# Pairing a minibinder with a short-chain alcohol dehydrogenase

The site on this short-chain alcohol dehydrogenase from the Terrabacteria group posed two chemical problems: a strand needed partners for its backbone hydrogen bonds, and the largely nonpolar surfaces beside it needed cover. The 71-residue starting binder met them with two strands and a helix. All structures and binding effects here were computed, and no binder was made or assayed.

Target: MIFSNKVAIVTGGTSGIGRAAAIAYAQQGANVVVAGRRSLQGEETVKIIKDAGGEALFIQTDVTQESDIKIMVDKTVEVFGRLDIAFNNAGTYGENTSLIDQPDSEYDRIMNVNVKGVWLSMKHEIVQMLRQGNGTIVNTSSVLGVVAMPSVPLYTASKYAVEGLTKAAALQYTRIF

Starting binder, which served as the initial working design: MSRRVRVPEIIFDAERTPDGRLRVTVSLIDEDGEETVIYEVEVDPDDPDLDARLMGEVVRAIGRRREERDR

Predicted structure:
Amino acid sequence: MIFSNKVAIVTGGTSGIGRAAAIAYAQQGANVVVAGRRSLQGEETVKIIKDAGGEALFIQTDVTQESDIKIMVDKTVEVFGRLDIAFNNAGTYGENTSLIDQPDSEYDRIMNVNVKGVWLSMKHEIVQMLRQGNGTIVNTSSVLGVVAMPSVPLYTASKYAVEGLTKAAALQYTRIF
Amino acid sequence: MSRRVRVPEIIFDAERTPDGRLRVTVSLIDEDGEETVIYEVEVDPDDPDLDARLMGEVVRAIGRRREERDR
């Protein structure tokens, strides 16, 4: 199995693409931490993995709260001993409306989850991976069926910001010193 | 093997094509900030098994690339 003895965190692993990713990592032999806000859906993902003979753990995590992300990473290492893959998938689409009709509060809501949340996740994940000397960050730039729609302009902007964060991190932490 | 950190940055992206399908790309960002596509597929967004099938392929593609880079 491709991920035998590896440890993966999947944020937003409570449903949709995140749940599918968590299951797929476990099918390939990874120990999987399912992170998200919704305990019932998160424990359902864990149950699906365990019923298939895999290994998983749910950690309730709001990615907009740095303390939650720190606990997520620390608990992953406490239970599974390492962090090999971080699949940063938590996100929100925001309201389906035109650019000029987006309320100001939608900007903060979308950017806090989709941009700040990814940045905070990467921050703590990279710190742990630096201690180990190895790791892989996977950031979801878009979700299926959404990015090409003109009715989600703030979501679209947030995903370009995530691409910027991804490139900056690659320039800083992929190199050998 | 040195004590260097390898934190390869991967972008998972999905865009709707003009004919209504989804083009899914997985890209590696290298140490110079250059993007290389390591997996690409067009899928039907209305496929009820899409998430499971797609993520199985994506996860395997990521795993194969990590093994190549860890050598």
């Amino acid at each position: 199995m491709i991920f035998s003895n590896k440890v993966a965190i999947v944020t937003g692993g409570t449903s949709g693409i995140g749940r599918a990713a968590a299951i797929a990592y476990a099918q390939q032999g990874a120990n999987v931490v399912v992170a998200g806000r919704r305990s019932l859906q998160g424990e359902e993902t864990v149950k699906i993995i365990k019923d298939a003979g895999g290994e998983a753990l749910f950690i309730q995590t709001d990615v907009t709260q740095e303390s939650d992300i720190k606990i997520m990473v620390d608990k992953t290492v406490e239970v599974f001993g390492r962090l090999d893959i971080a699949f940063n998938n938590a996100g929100t689409y925001g309201e389906n409306t035109s650019l000029i009709d987006q309320p100001d509060s939608e900007y903060d809501r979308i950017m806090n989850v989709n941009v700040k949340g990814v940045w905070l996740s990467m921050k703590h994940e990279i710190v742990q991976m630096l201690r180990q000397g190895n790791g892989t960050i996977v950031n979801t730039s878009s979700v299926l069926g959404v990015v090409a729609m003109p009715s989600v302009p703030l979501y679209t902007a947030s995903k370009y910001a995530v691409e910027g964060l991804t490139k900056a991190a690659a320039l800083q932490y992929t190199r050998i010193f | 093997m040195s004590r260097r950190v390898r934190v390869p940055e991967i972008i998972f992206d999905a865009e709707r094509t003009p004919d209504g399908r989804l083009r899914v790309t997985v890209s590696l960002i290298d140490e110079d900030g250059e993007e290389t596509v390591i997996y690409e597929v067009e899928v039907d967004p209305d496929d009820p098994d899409l998430d499971a099938r797609l993520m199985g392929e994506v996860v395997r593609a990521i795993g194969r690339r990590r093994e190549e880079r860890d050598r």

## The helix and the paired strand

Leu50Asn and Met55Lys replaced binder residues that lay against target Leu144 and target Ile17, Ala20, Ala21 and Phe87, respectively. The predicted loss was large. No reliable binding mode emerged, plausibly because polar groups suited these nonpolar patches poorly.

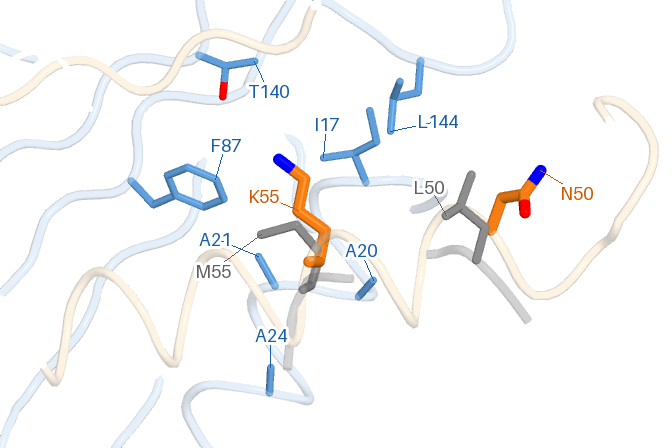
Met55Lys and Leu50Asn near target Ile17, Phe87 and Leu144, with old side chains gray, new ones orange and target residues blue. In every panel, a dashed line is a polar contact in that particular model; the text goes by what most predictions agree on, which may be fewer bonds.

Val24Leu and Gly63Ser enlarged residues that grazed target Leu144 and target Ile2 and Phe3, respectively. The pair was predicted to be strongly deleterious. The binder could not be placed with confidence, and crowding was one possible cause.

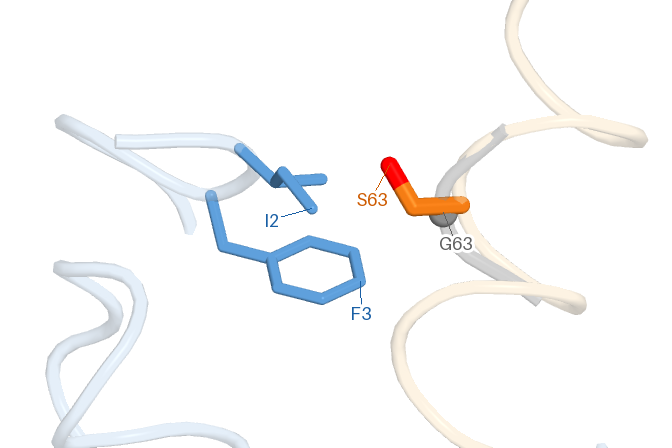
Gly63Ser near target Ile2 and Phe3.

Ile10Val and Ile11Pro altered the first strand, where Ile10 hydrogen-bonded to the backbone of target Ile137 and Asn139, and Ile11 touched target Glu163 and Thr166. A predicted loss followed. The binder shifted, leaving Val10 only brushing target Val138 and Pro11 without a stable partner. Proline, which lacks an amide hydrogen, may have disturbed the strand.

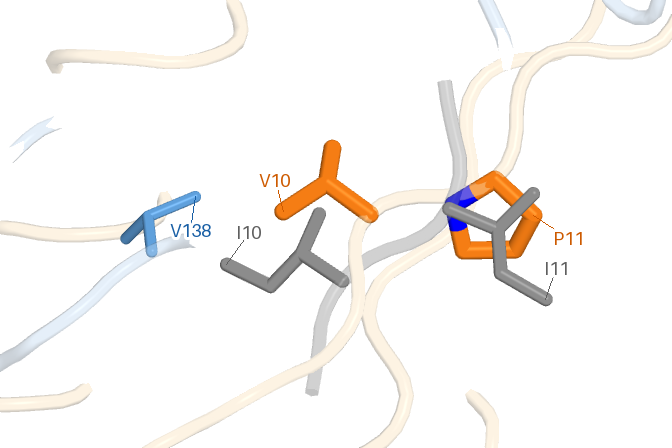
Ile10Val and Ile11Pro near target Val138, with the old binder overlaid on the new pose.

Arg4Lys, Phe12Met and Val59His changed residues touching, in turn, target Ile176, target Thr140, and the pocket of target Phe3, Ala24 and Tyr25. This candidate was predicted to be strongly deleterious. Its placement was uncertain; a larger, polar histidine may have fitted the pocket badly.

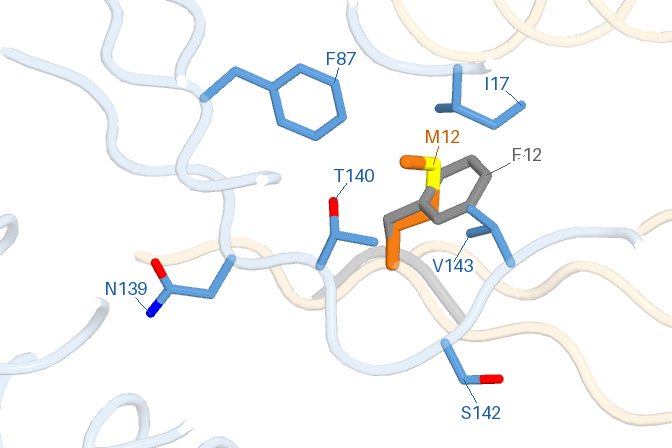
Phe12Met near target Phe87, Asn139 and Thr140.

Val59Tyr and Ile62Gln altered that pocket residue and a neighbor resting on target Val138. The result was a large predicted loss. No dependable complex formed in the model, perhaps because tyrosine was too bulky or glutamine too polar.

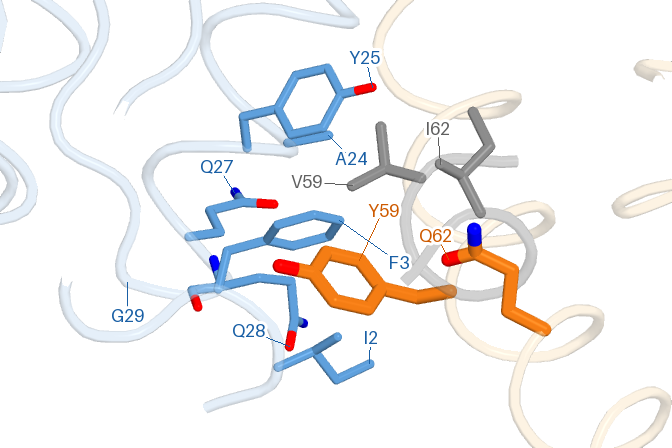
Val59Tyr and Ile62Gln on the earlier design's pose, near target Phe3, Ala24 and Tyr25.

Arg4Glu and Ile11Ser replaced side chains contacting target Ile176 and target Glu163 and Thr166, respectively. They were predicted to be deleterious. In a shifted pose, Glu4 bonded to the backbone of target Gly133, while Ser11 only grazed target Ser141 and Ser142. As with proline, losing the isoleucine's packing may have mattered.

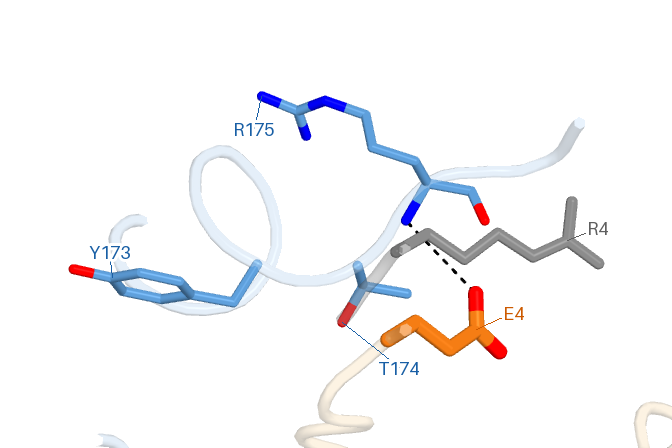
Arg4Glu near target Tyr173, Thr174 and Arg175, with the old binder overlaid on the new pose.

Arg6Asn, Phe12Ile and Arg69Ala came together. Arg6 had paired with target Gly135, Phe12 had paired with target Asn139 and Ser141, and Arg69 had brushed target Thr174. The combination was predicted to be beneficial and became the working design. The backbone bonds at positions 6 and 12 persisted, and Ile12 added packing against target Phe87 and Val138. A branched, strand-favoring side chain may have fitted better, although no mutation was tested alone.

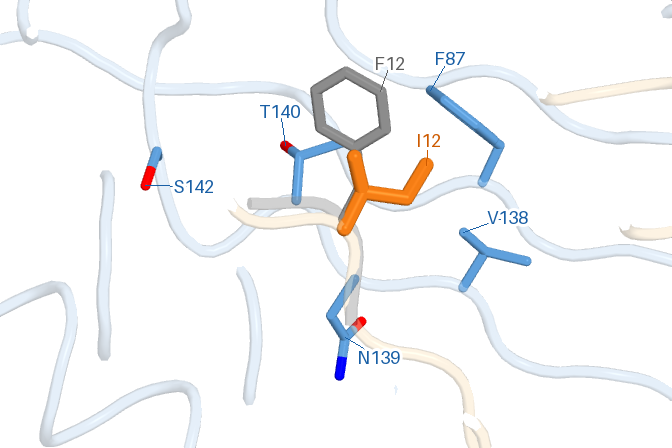
Phe12Ile near target Phe87, Val138 and Thr140.

## The strand end and the helix flank

Ala14Leu, Arg60Ile and Arg66Trp changed residues that bonded to target Ser142, touched target Ile2 and bonded to target Thr136, respectively. A large loss was predicted. Leu14 added packing and Ile60 kept its contact, but Trp66 lay against target Lys6, Asp84 and Thr136 without the hydrogen bond, whose absence may have contributed.

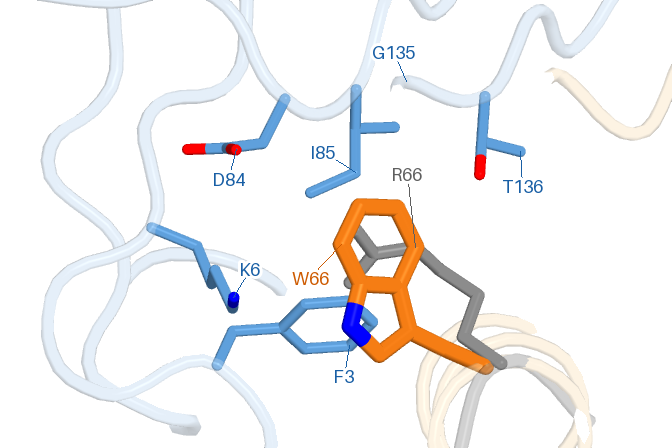
Arg66Trp near target Lys6, Asp84 and Thr136.

Asp13Thr, Val59Met and Arg66Leu replaced a salt-bridge partner of target Lys159, the pocket valine and the hydrogen-bond partner of target Thr136. These were predicted to be strongly deleterious. Both polar interactions disappeared, and Met59 traded target Phe3 for Phe87. Any of these changes could have been responsible.

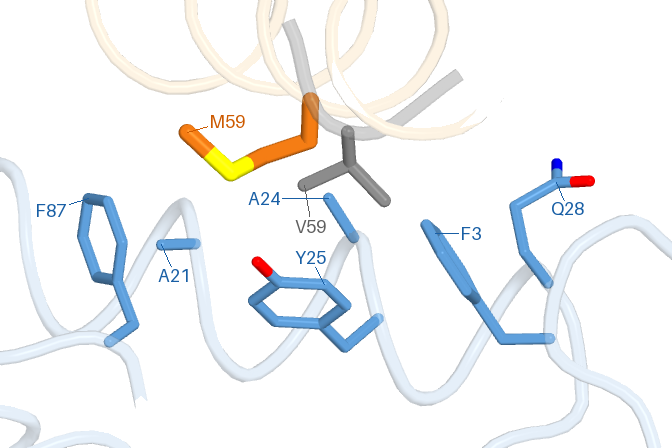
Val59Met near target Phe3, Ala24, Tyr25 and Phe87.

## The start of the first strand and nearby loops

Val5Ser and Glu9Asp shortened or polarized residues lying against target Leu130 and Gly133 and target Ile137, Ala169 and Ala170, respectively. The candidate was predicted to be neutral and was not kept. Ser5 made only glancing contacts, while Asp9 hydrogen-bonded to the backbone of target Ala170, possibly in compensation.

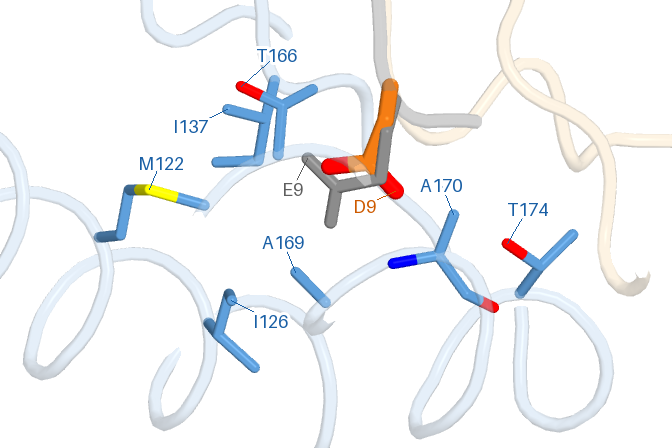
Glu9Asp near target Thr166, Ala169 and Ala170.

Glu9Pro and Glu67Asp changed the same strand position and a residue skimming target Ile2. The predicted effect was again neutral, and the working design stood. Pro9 rested on target Thr166 and Ala170, suggesting that this position did not need a charge.

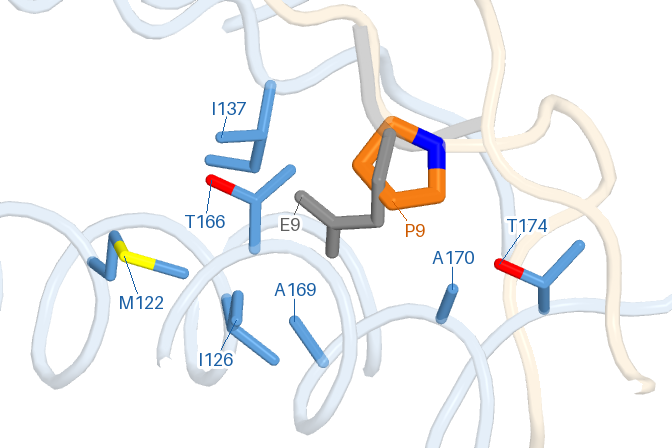
Glu9Pro near target Ile137, Thr166 and Ala170.

Asn6Arg and Ala14Ile altered residues whose backbones bonded to target Gly135 and Ser142, respectively. The predicted loss was large. Arg6 kept its bond, whereas Ile14 lost its own and made only light contact. Since Ala14Leu had also accompanied a large loss, bulk here may have been unfavorable.

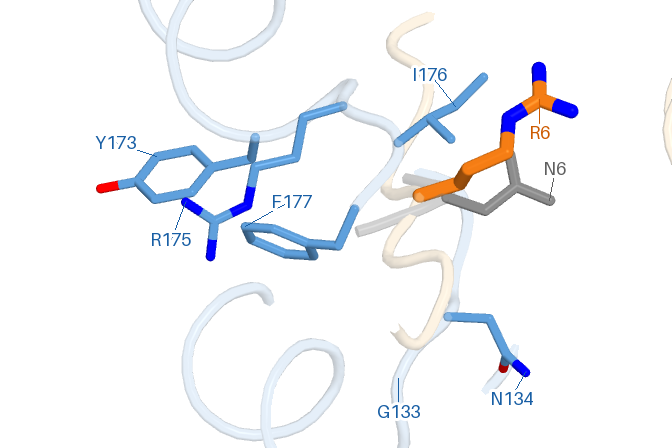
Asn6Arg near target Gly133, Asn134 and Tyr173.

Glu9Asp returned with Glu31Thr and Glu67Pro; the three glutamates had, respectively, touched target Ile137, Ala169 and Ala170, bonded to target Ile176 and grazed target Ile2. The set was predicted to be strongly deleterious. Asp9 touched only target Thr166, and Thr31 lost the hydrogen bond. Because Asp9 had been tolerated earlier, that lost bond or a proline within the helix seemed the likelier cause.

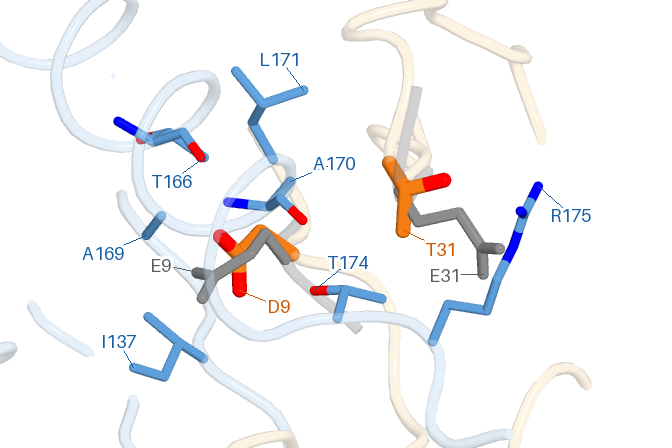
Glu9Asp and Glu31Thr near target Thr166, Ala170 and Thr174.

Val7Ser, Glu9Leu and Met55Val replaced residues contacting, in turn, target Met129, target Ile137 and the patch around target Ile17. They produced a predicted loss. Leu9 and Val55 kept those partners, while Ser7 gave up Met129 and hydrogen-bonded to target Gly135 and Thr136. The new bonds may not have offset the reduced nonpolar cover.

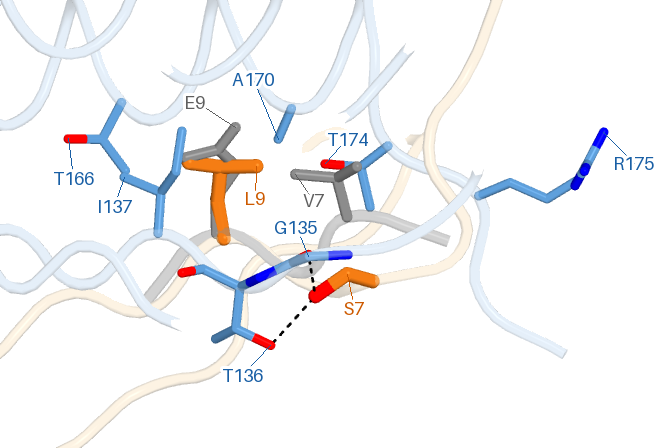
Glu9Leu and Val7Ser near target Thr136, Ile137 and Ala170.

## The chain termini and the two strands

Ser2Tyr and Gly63Met changed a residue with no stable partner and the glycine beside target Ile2 and Phe3. This pair was predicted to be strongly deleterious. Tyr2 remained unengaged, while Met63 reached target Tyr25 and Gln28. The added contacts did not explain the result, although both this candidate and the one containing Gly63Ser suggested limited room there.

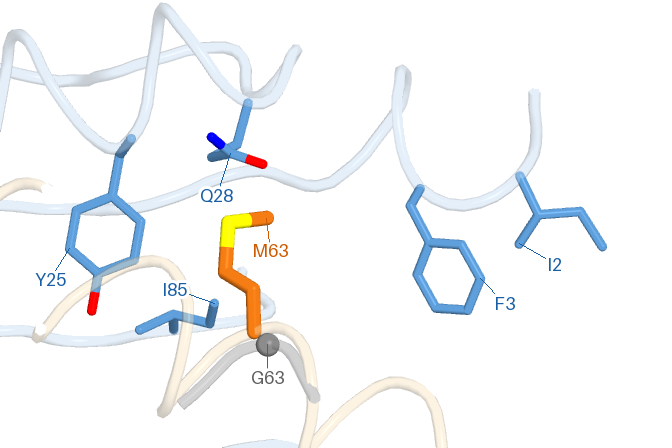
Gly63Met near target Phe3, Tyr25 and Gln28.

Pro8Ala and Thr25Val replaced a proline paired with target Ile137 and a threonine with no lasting target contact. A gain was predicted, and both were carried forward. The binder shifted, and Ala8 bonded to the backbone of both target Ile137 and Asn139. Restoring an amide hydrogen probably allowed fuller pairing, though Val25, still away from the target, may have stabilized the binder's own sheet.

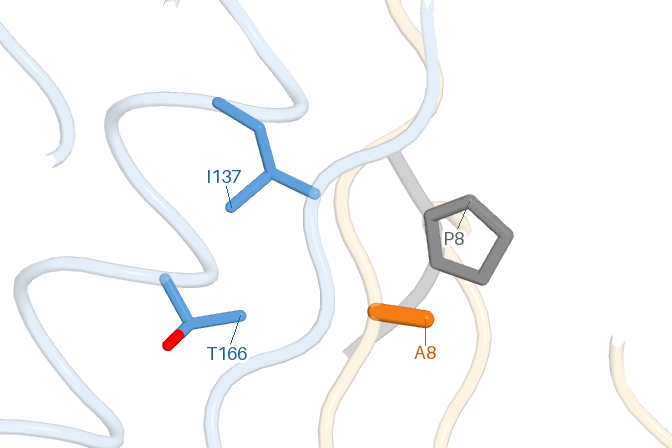
Pro8Ala near target Ile137 and Thr166, with the old binder overlaid on the new pose.

## What the target favored

The best design carried Arg6Asn, Pro8Ala, Phe12Ile, Thr25Val and Arg69Ala. It showed a large predicted gain over the start, with a confidently modelled interface.

Final binder: MSRRVNVAEIIIDAERTPDGRLRVVVSLIDEDGEETVIYEVEVDPDDPDLDARLMGEVVRAIGRRREEADR

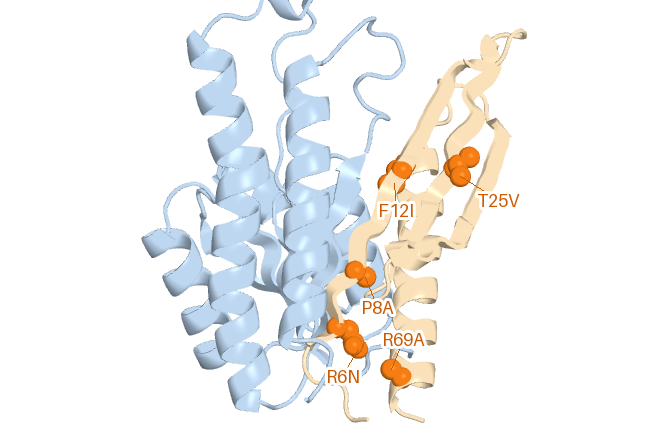
The final complex, with the target pale blue, the binder pale orange and the mutated side chains as orange spheres.

The predictions favored continuous backbone pairing, with binder positions 4, 6, 8, 10 and 12 running along target Gly135 to Val143. This register lay about two residues from the original, so the earlier strand results may not transfer directly. Branched nonpolar side chains at binder positions 5, 7, 10 and 12 covered target Met129, Ile137, Val138 and Leu144.

On the binder's helix, the predictions favored Met55 against target Ile17 and Phe87, a compact Val59 in the pocket of target Phe3, Ala24 and Tyr25, and a nonpolar Ile62 on target Val138. At the margins, binder Arg66 hydrogen-bonded to target Thr136, and binder Asp32 formed a salt bridge with target Arg175.

The predictions disfavored larger residues at binder positions 14, 59 and 63, polar ones at 55 and 62, proline at 8 or 11, and nonpolar replacements for Arg66. Each of these inferences rested on mutations made in combination.